User: The target is a coiled-coil protein of phage origin from Enterobacteriaceae: MVPVIPQQQEICIIRIFPTTRRVCNVIVEFSAAMSAIKETAVMAKGILNAKTQTEINSAVSDMLSKLTSVQFECVSLIEMVRSYQEEAASLKAKIAEIEDFQQQAEGYKLNKLDSGTLVYSKKQFIGDTEITVHLCPQCFGKKVISVLQPMEIMRLDAHFRTFCPACNNKFWMNSR

The starting binder is a nanobody: EVQLVESGGGLVQAGGSLRLSCVASGITISRYYMAWYRQPPGNERDWVATIYKEELNYADSVKGRFTVSRDNAKNTLYLQMNSLEPEDTATYYCWDNYNQIWGQGTLVTVSS

Structure prediction before any mutation:
């Protein structure tokens, strides 16, 4: 008999981490199943000591009841494990999306343009020519990379203008 | 070493079609922001199309005629160009946002 897990349940760390409640729940369900199995073994020993058919029938009936209880505890554990596995897979996928965004956003810095507009910018060179790539700040806040693209400007406009292809917001850029 | 190599350019008659390829090496291009740009002779480089995750966006001048796609198994970005017009004549470049690199370009010439 290895009772370590049942002992762990009784000492469950008080709410330092909200996710530890699920570990405590699994430990409680496992402890209940182990206790029911232990009781079944005691009932089996009772059958060996029985002197009458009535005593045998009673012990068998009690043992069947306890086995049914063990089945219920095992089903509960299986569903709990399944639920945790699904949540872990979902969280892993979300982490991968965040990591992809962080890689794509690497080196972009918040930049205030002379129009007063705030965008995320990163410099790049094509040969000796320096260009600046600008990201939509709206999409950036939603963890979406979208490069701002040029728009037509009117002859009297003081600033270049761009739009975000993903959200269609428009931005005044640096002076012409 | 990270490298983008475009291919598939050439001479085509107006109304024709071409498919450009951009083969990436040294990186895995799945799920990253990739784009096609083009530079007409004597002009600045113009945005053509982007692909990011499941989102595709196109410049108004090419909507409905050009399609960008990605084959992750071949680590290759494609630009399918249909109903080509003389105004589509340019050197076409692929671009990788993460590494901030460009390919060498592939020339597309559309004749009348």
């Amino acid at each position: 008999m290895v009772p370590v897990i049942p002992q762990q349940q009784e000492i469950c760390i008080i709410r330092i981490f909200p996710t530890t409640r699920r570990v405590c729940n699994v430990i409680v369900e496992f402890s209940a199943a182990m206790s029911a199995i232990k009781e079944t073994a005691v009932m089996a020993k009772g059958i060996l000591n029985a002197k009458t058919q009535t005593e045998i029938n009673s012990a068998v009936s009690d043992m069947l009841s306890k086995l049914t209880s063990v089945q219920f505890e095992c089903v509960s554990l299986i569903e709990m494990v399944r639920s945790y596995q699904e949540e872990a897979a979902s969280l892993k996928a979300k982490i991968a999306e965040i990591e992809d965004f962080q890689q794509q956003a690497e080196g972009y810095k918040l930049n205030k343009l002379d129009s007063g507009t705030l965008v995320y910018s990163k410099k790049q060179f094509i040969g000796d020519t320096e260009i600046t790539v600008h990201l939509c700040p709206q999409c950036f806040g939603k963890k979406v990379i979208s490069v701002l693209q040029p728009m037509e400007i009117m002859r009297l406009d003081a600033h270049f203008r761009t739009f975000c292809p993903a959200c269609n917001n428009k931005f005044w850029m640096n002076s012409r | 070493e990270v490298q983008l190599v475009e291919s598939g350019g050439g001479l085509v008659q107006a109304g024709g079609s071409l498919r450009l390829s951009c083969v990436a090496s040294g990186i895995t291009i799945s799920r990253y922001y990739m784009a096609w740009y083009r530079q007409p002779p004597g002009n600045e480089r113009d945005w053509v199309a982007t692909i990011y995750k499941e989102e595709l966006n196109y410049a108004d001048s090419v909507k409905g005629r050009f399609t960008v796609s990605r084959d992750n198994a071949k680590n290759t970005l494609y630009l399918q160009m249909n109903s080509l017009e003389p105004e589509d004549t340019a050197t076409y470049y692929c671009w990788d946002n993460y590494n901030q690199i460009w390919g060498q370009g592939t020339l597309v010439t559309v004749s009348s």

Where do they meet?

Advisor: The target's site spans a helix bearing Gln103 and Gln104, strands bearing Lys122, Gln124 and Ile126, and loops bearing Tyr108, Val144 to Val147, and Pro165. All three binder CDRs and some framework residues take part. Structures and outcomes here are predictions, with no experiment behind them. Numbering is sequential along each chain, not an antibody scheme.

User: Does R31Y+Y32L+N97H make a better or a worse binder?

Advisor: A worse one, as predicted, so the start remains the running best. Binder Arg31 grazes target Asp100, Tyr32 rests against target Gln104, and Asn97 in CDR3 hydrogen-bonds to target Gln104 and Tyr108. The candidate has no reliable pose. Histidine may not reproduce the asparagine's bonds, but that substitution is not isolated.

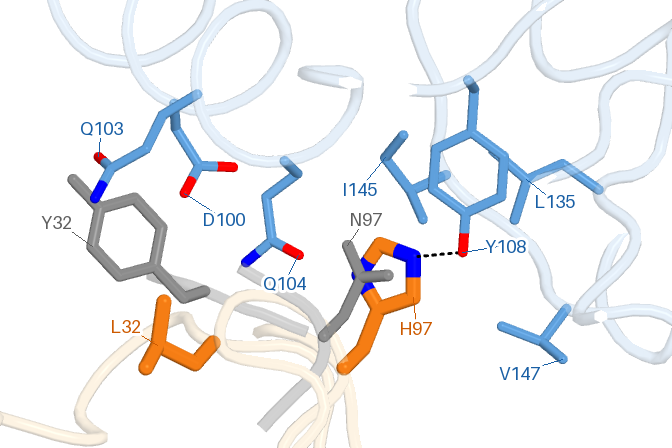
N97H and Y32L near target Gln104 and Tyr108, with old side chains gray, new ones orange and target residues blue. Dashes in these pictures mark polar contacts in a single prediction; the description keeps to bonds found in a majority of the models.

User: With R31G+Y33F+Y52R, should we expect improvement?

Advisor: No, expect a large decline, with no dependable placement. Binder Tyr33 in CDR1 hydrogen-bonds to the target's Val147 backbone, and Tyr52 in CDR2 lies against target Val144 and Ile145. Phenylalanine lacks the bonding hydroxyl, arginine brings charge to a nonpolar patch, and glycine adds flexibility. Any could contribute.

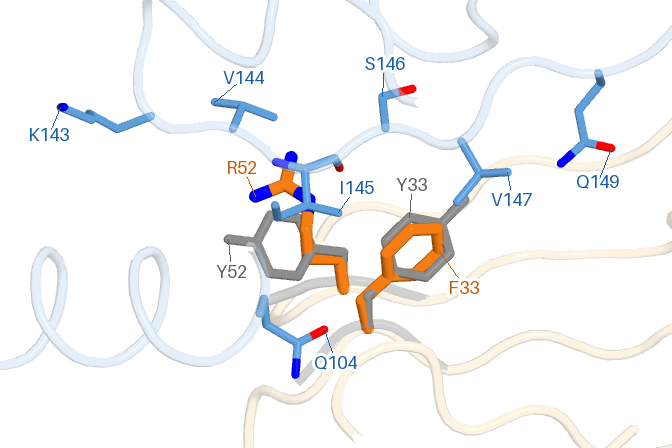
Y33F and Y52R overlaid on the earlier pose, near target Val144, Ile145 and Val147.

User: How does Q100Y affect the bound state?

Advisor: It is predicted to be greatly destabilised. Binder Gln100 in CDR3 hydrogen-bonds to target Tyr108 and fits against target Lys122 and Gln124. The tyrosine cannot be placed with confidence; its rigid ring may be too bulky here.

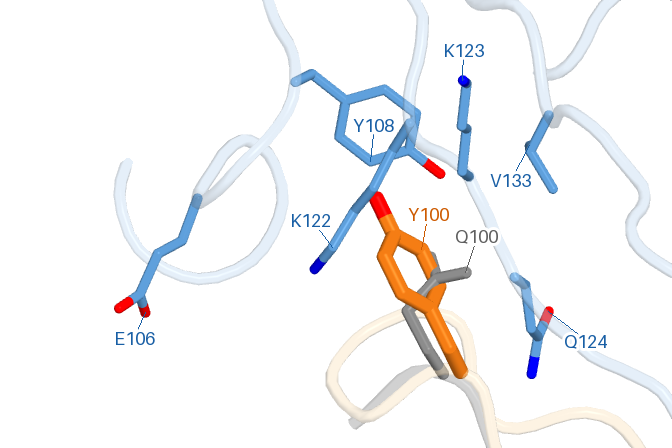
Q100Y overlaid on the earlier pose, among target Tyr108, Lys122 and Gln124.

User: How does Y32R+Y52N+N57H compare with the running best in affinity?

Advisor: It outperforms the start in the predictions and becomes the running best. In CDR2, Asn52 trades the tyrosine's packing for a hydrogen bond to the target's Ile145 backbone. Binder His57 keeps the contact with target Pro165, bonds to its backbone and reaches Ala166. Binder Arg32 only brushes target Gln103 and Gln104, where tyrosine packs against the latter.

Elsewhere, binder Arg31 and Lys53 gain salt bridges to target Glu97 and binder Tyr33 gains contact with target Ser146, while binder Asn97 stops packing against target Tyr108. The added polar bonds plausibly help, but no substitution can be credited alone.

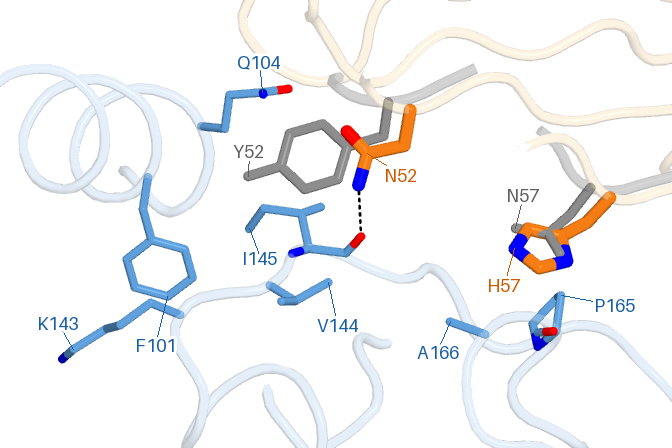
Y52N and N57H beside target Ile145, Pro165 and Ala166.

User: Is the binder better or worse with Y33I?

Advisor: Far worse, by prediction. Binder Tyr33 lies along target Ile145, Ser146 and Val147 and bonds to the Val147 backbone. Isoleucine yields no trustworthy pose, suggesting that hydrophobicity alone cannot replace the ring and hydroxyl.

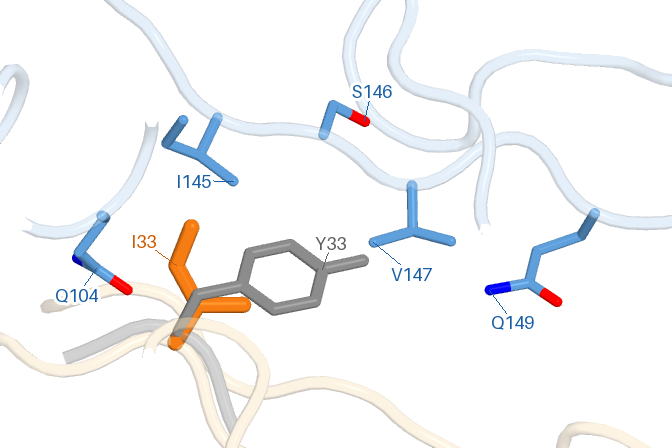
Y33I overlaid on the earlier pose, beside target Ile145, Ser146 and Val147.

User: Should we expect K53R to improve the binder?

Advisor: No, expect no meaningful change, so Lys53 stays in CDR2. Arginine keeps the salt bridge to target Glu97 and adds packing and a bond to its backbone. These extra contacts bring no evident gain, perhaps because either positive side chain supplies what matters.

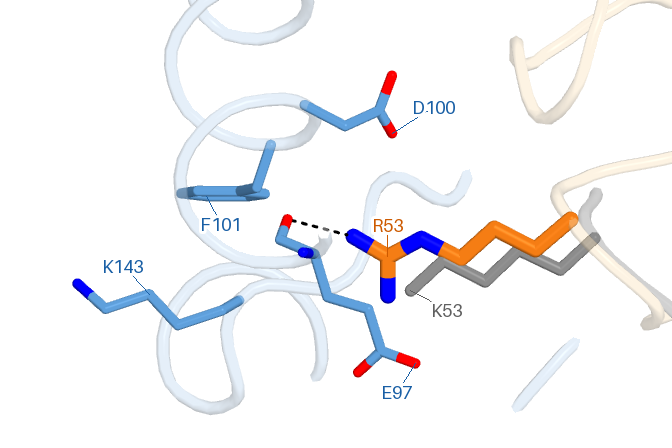
K53R near target Glu97, Asp100 and Phe101.

User: What does R31I+Y33A+T50V do to the bound state?

Advisor: The modelled bound state is severely destabilised, leaving no clear pose. Isoleucine cannot form binder Arg31's salt bridge to target Glu97, and alanine removes binder Tyr33's ring. Thr50 in CDR2 has no steady target contact to lose. The first two look likelier causes, though the effects are entangled.

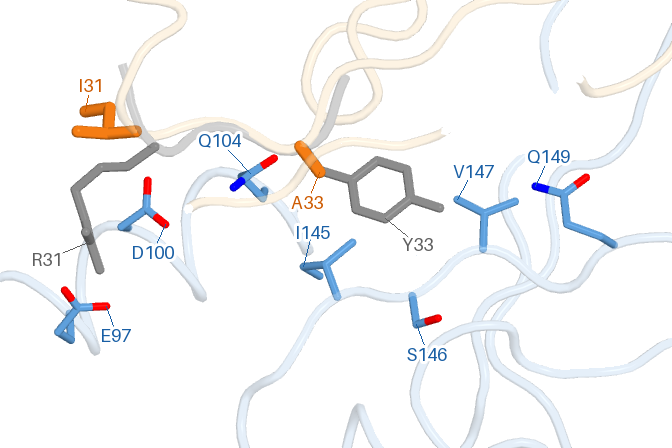
Y33A and R31I overlaid on the earlier pose, near target Glu97, Ile145 and Val147.

User: How does R32E+N52S+Y98F compare in affinity?

Advisor: Its predicted affinity falls far short of the running best, and its placement is uncertain. Glutamate reverses the charge at binder position 32, near a target helix with acidic residues. Serine may not reach the target's Ile145 backbone as Asn52 does, and Tyr98 in CDR3 loses its hydroxyl beside target Gln103 and Gln104. Which matters most is unresolved.

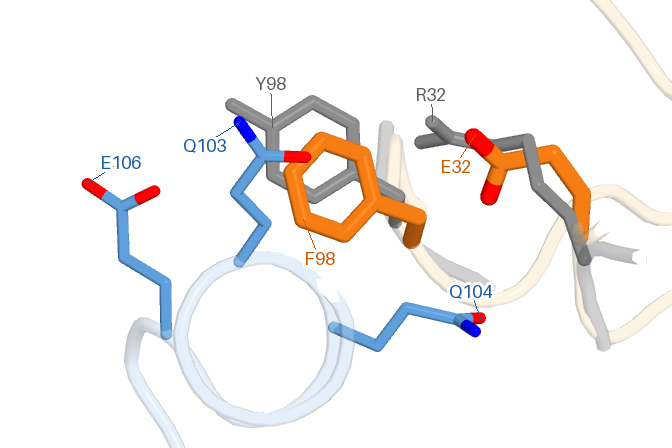
Y98F and R32E overlaid on the earlier pose, near target Gln103, Gln104 and Glu106.

User: Does Y33T give a better or a worse binder?

Advisor: A much worse one is predicted, without a settled pose. Threonine has a hydroxyl, but is probably too short to carry it to the target's Val147 backbone or to cover that loop as tyrosine does.

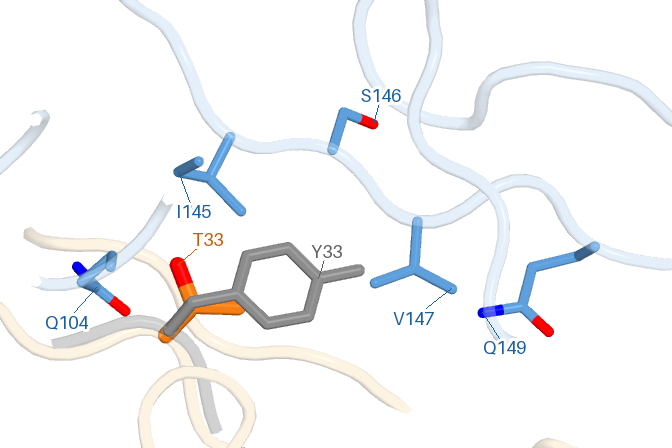
Y33T overlaid on the earlier pose, beside target Ile145 and Val147.

User: If we introduce Y33H, should the binder improve?

Advisor: No, expect a steep decline, with no reliable placement. Histidine is aromatic and can hydrogen-bond, but its smaller, more polar ring may fail to combine tyrosine's packing against target Ile145 with its bond to Val147.

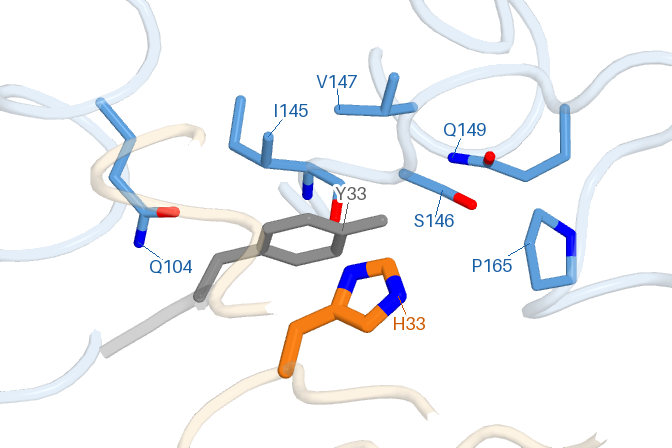
Y33H near target Ile145, Val147 and Gln149.

User: How would you characterise the impact of R32T+Y33F+K53R on the bound state?

Advisor: It is strongly destabilised in the prediction, and the new contacts are unknown. K53R alone changes little, which points toward the other two. Binder Arg32 only skims the target, so losing Tyr33's bond to target Val147 is a plausible cause, though Y33F is not isolated.

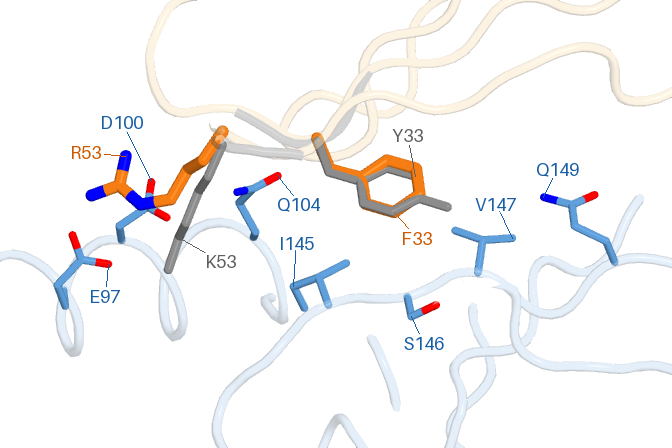
Y33F and K53R overlaid on the earlier pose, near target Glu97 and Val147.

User: How does T50R compare with the running best?

Advisor: It falls far short in computed affinity, with no convincing pose. Binder Thr50 has no persistent target contact, so lost contacts do not explain this. A long, charged arginine might crowd its neighbours.

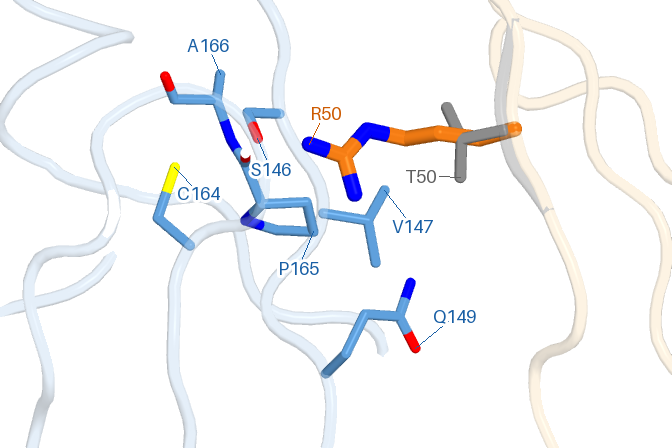
T50R overlaid on the earlier pose, near target Gln149 and Pro165.

User: Is R31L+Y33R+Y98F a better or a worse binder?

Advisor: A far worse one, as modelled, and it cannot be placed reliably. It removes the binder's charge at 31 facing target Glu97, the ring at 33 against target Val147, and the hydroxyl at 98 near target Gln103. The single substitutions at 33 suggest that losing this tyrosine could suffice.

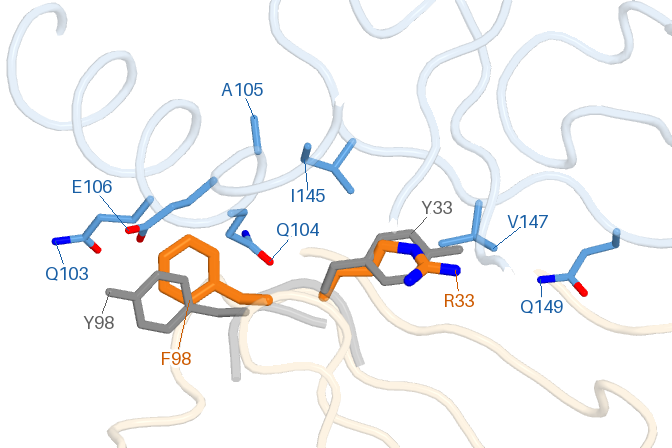
Y98F and Y33R overlaid on the earlier pose, near target Gln103, Gln104 and Val147.

User: Should we expect a gain from R32P?

Advisor: No, expect a large drop, with an uncertain pose. Binder Arg32's faint contacts with target Gln103 and Gln104 hardly account for it. Proline restricts the backbone and may distort CDR1, displacing neighbouring Arg31 and Tyr33.

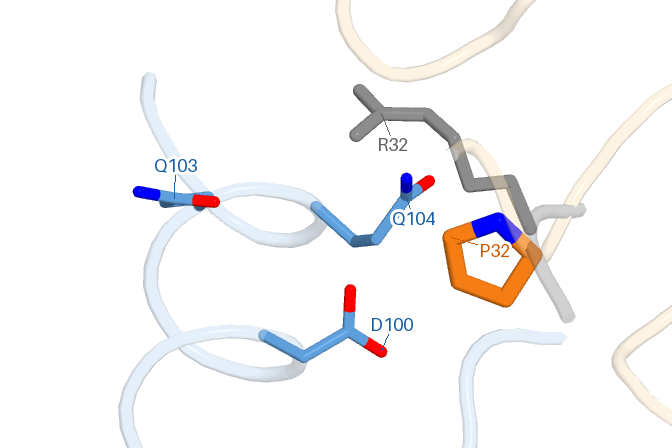
R32P beside target Asp100, Gln103 and Gln104.

User: What is the impact of Y33M+T50W+N52S on the bound state?

Advisor: It is predicted to be heavily destabilised, with no well-defined pose. Methionine cannot reproduce binder Tyr33's hydroxyl bond to target Val147, tryptophan adds bulk at binder position 50, and serine may lose binder Asn52's bond to target Ile145. Their shares cannot be separated.

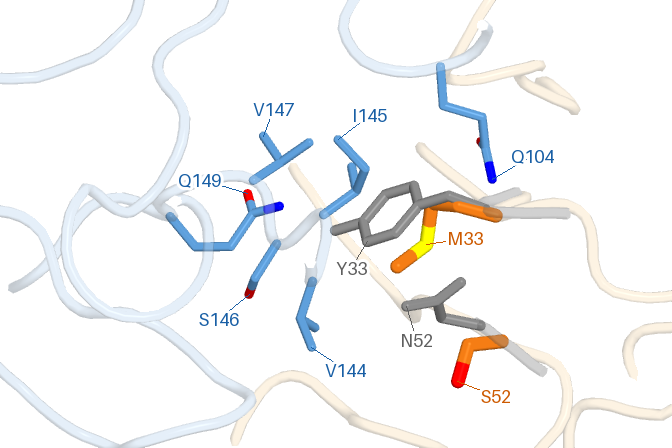
Y33M and N52S overlaid on the earlier pose, near target Val144, Ile145 and Val147.

User: How does Q100S compare with the running best in affinity?

Advisor: It comes out ahead in predicted affinity and is carried forward. Binder Gln100 bonds to target Tyr108 and, through its backbone, to target Gln124. Serine gives up those bonds, stays against Gln124, and turns packing against target Lys122 into a hydrogen bond. Binder Arg32 also gains a bond to target Gln103. Given tyrosine's poor result here, a small polar side chain seems to fit best.

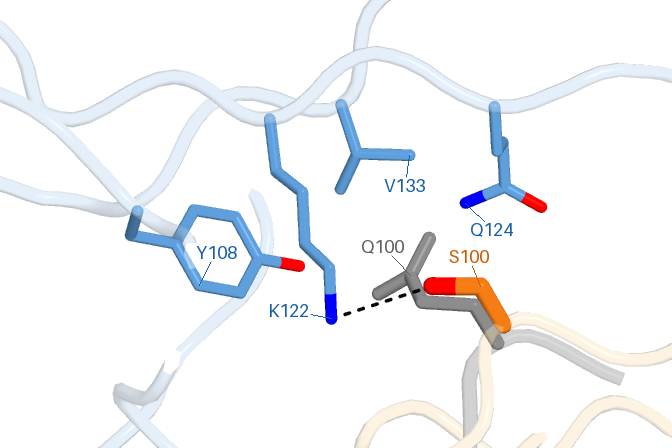
Q100S among target Tyr108, Lys122 and Gln124.

User: Which design is best overall?

Advisor: The one carrying Y32R+Y52N+N57H+Q100S, predicted to be far better than the start, with moderate confidence in its interface. Its sequence is: EVQLVESGGGLVQAGGSLRLSCVASGITISRRYMAWYRQPPGNERDWVATINKEELHYADSVKGRFTVSRDNAKNTLYLQMNSLEPEDTATYYCWDNYNSIWGQGTLVTVSS

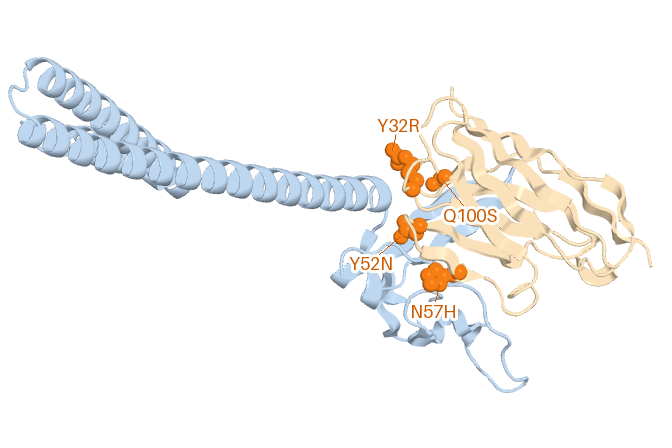
The final complex, with the target pale blue, the binder pale orange and side chains that differ from the start as orange spheres.

User: What does this target want from a binder?

Advisor: The predictions most clearly favor tyrosine at binder position 33, covering the target's Ile145 to Val147 loop and bonding to its backbone. They also favor a small polar residue at binder position 100, beside target Lys122. Binder Arg32, Asn52 and His57 are supported as a set, bonding to target Gln103 and the Ile145 and Pro165 backbones. Positive side chains at binder positions 31 and 53 pair with target Glu97, and lysine or arginine serves at 53.

In the best design, binder Asn97 bonds to target Gln104 and Tyr108, Tyr98 to target Glu106, and Trp95 and Trp102 to target Gln124. Framework Tyr37 and Trp47 meet target Gln149, and Arg45 meets target Ile126. None of these is varied alone, so their importance is inferred from contacts.

The predictions disfavor replacing binder Tyr33, or placing proline at 32, arginine at 50 or tyrosine at 100. Even positions with little target contact need care, probably because they shape the loops that carry the interface.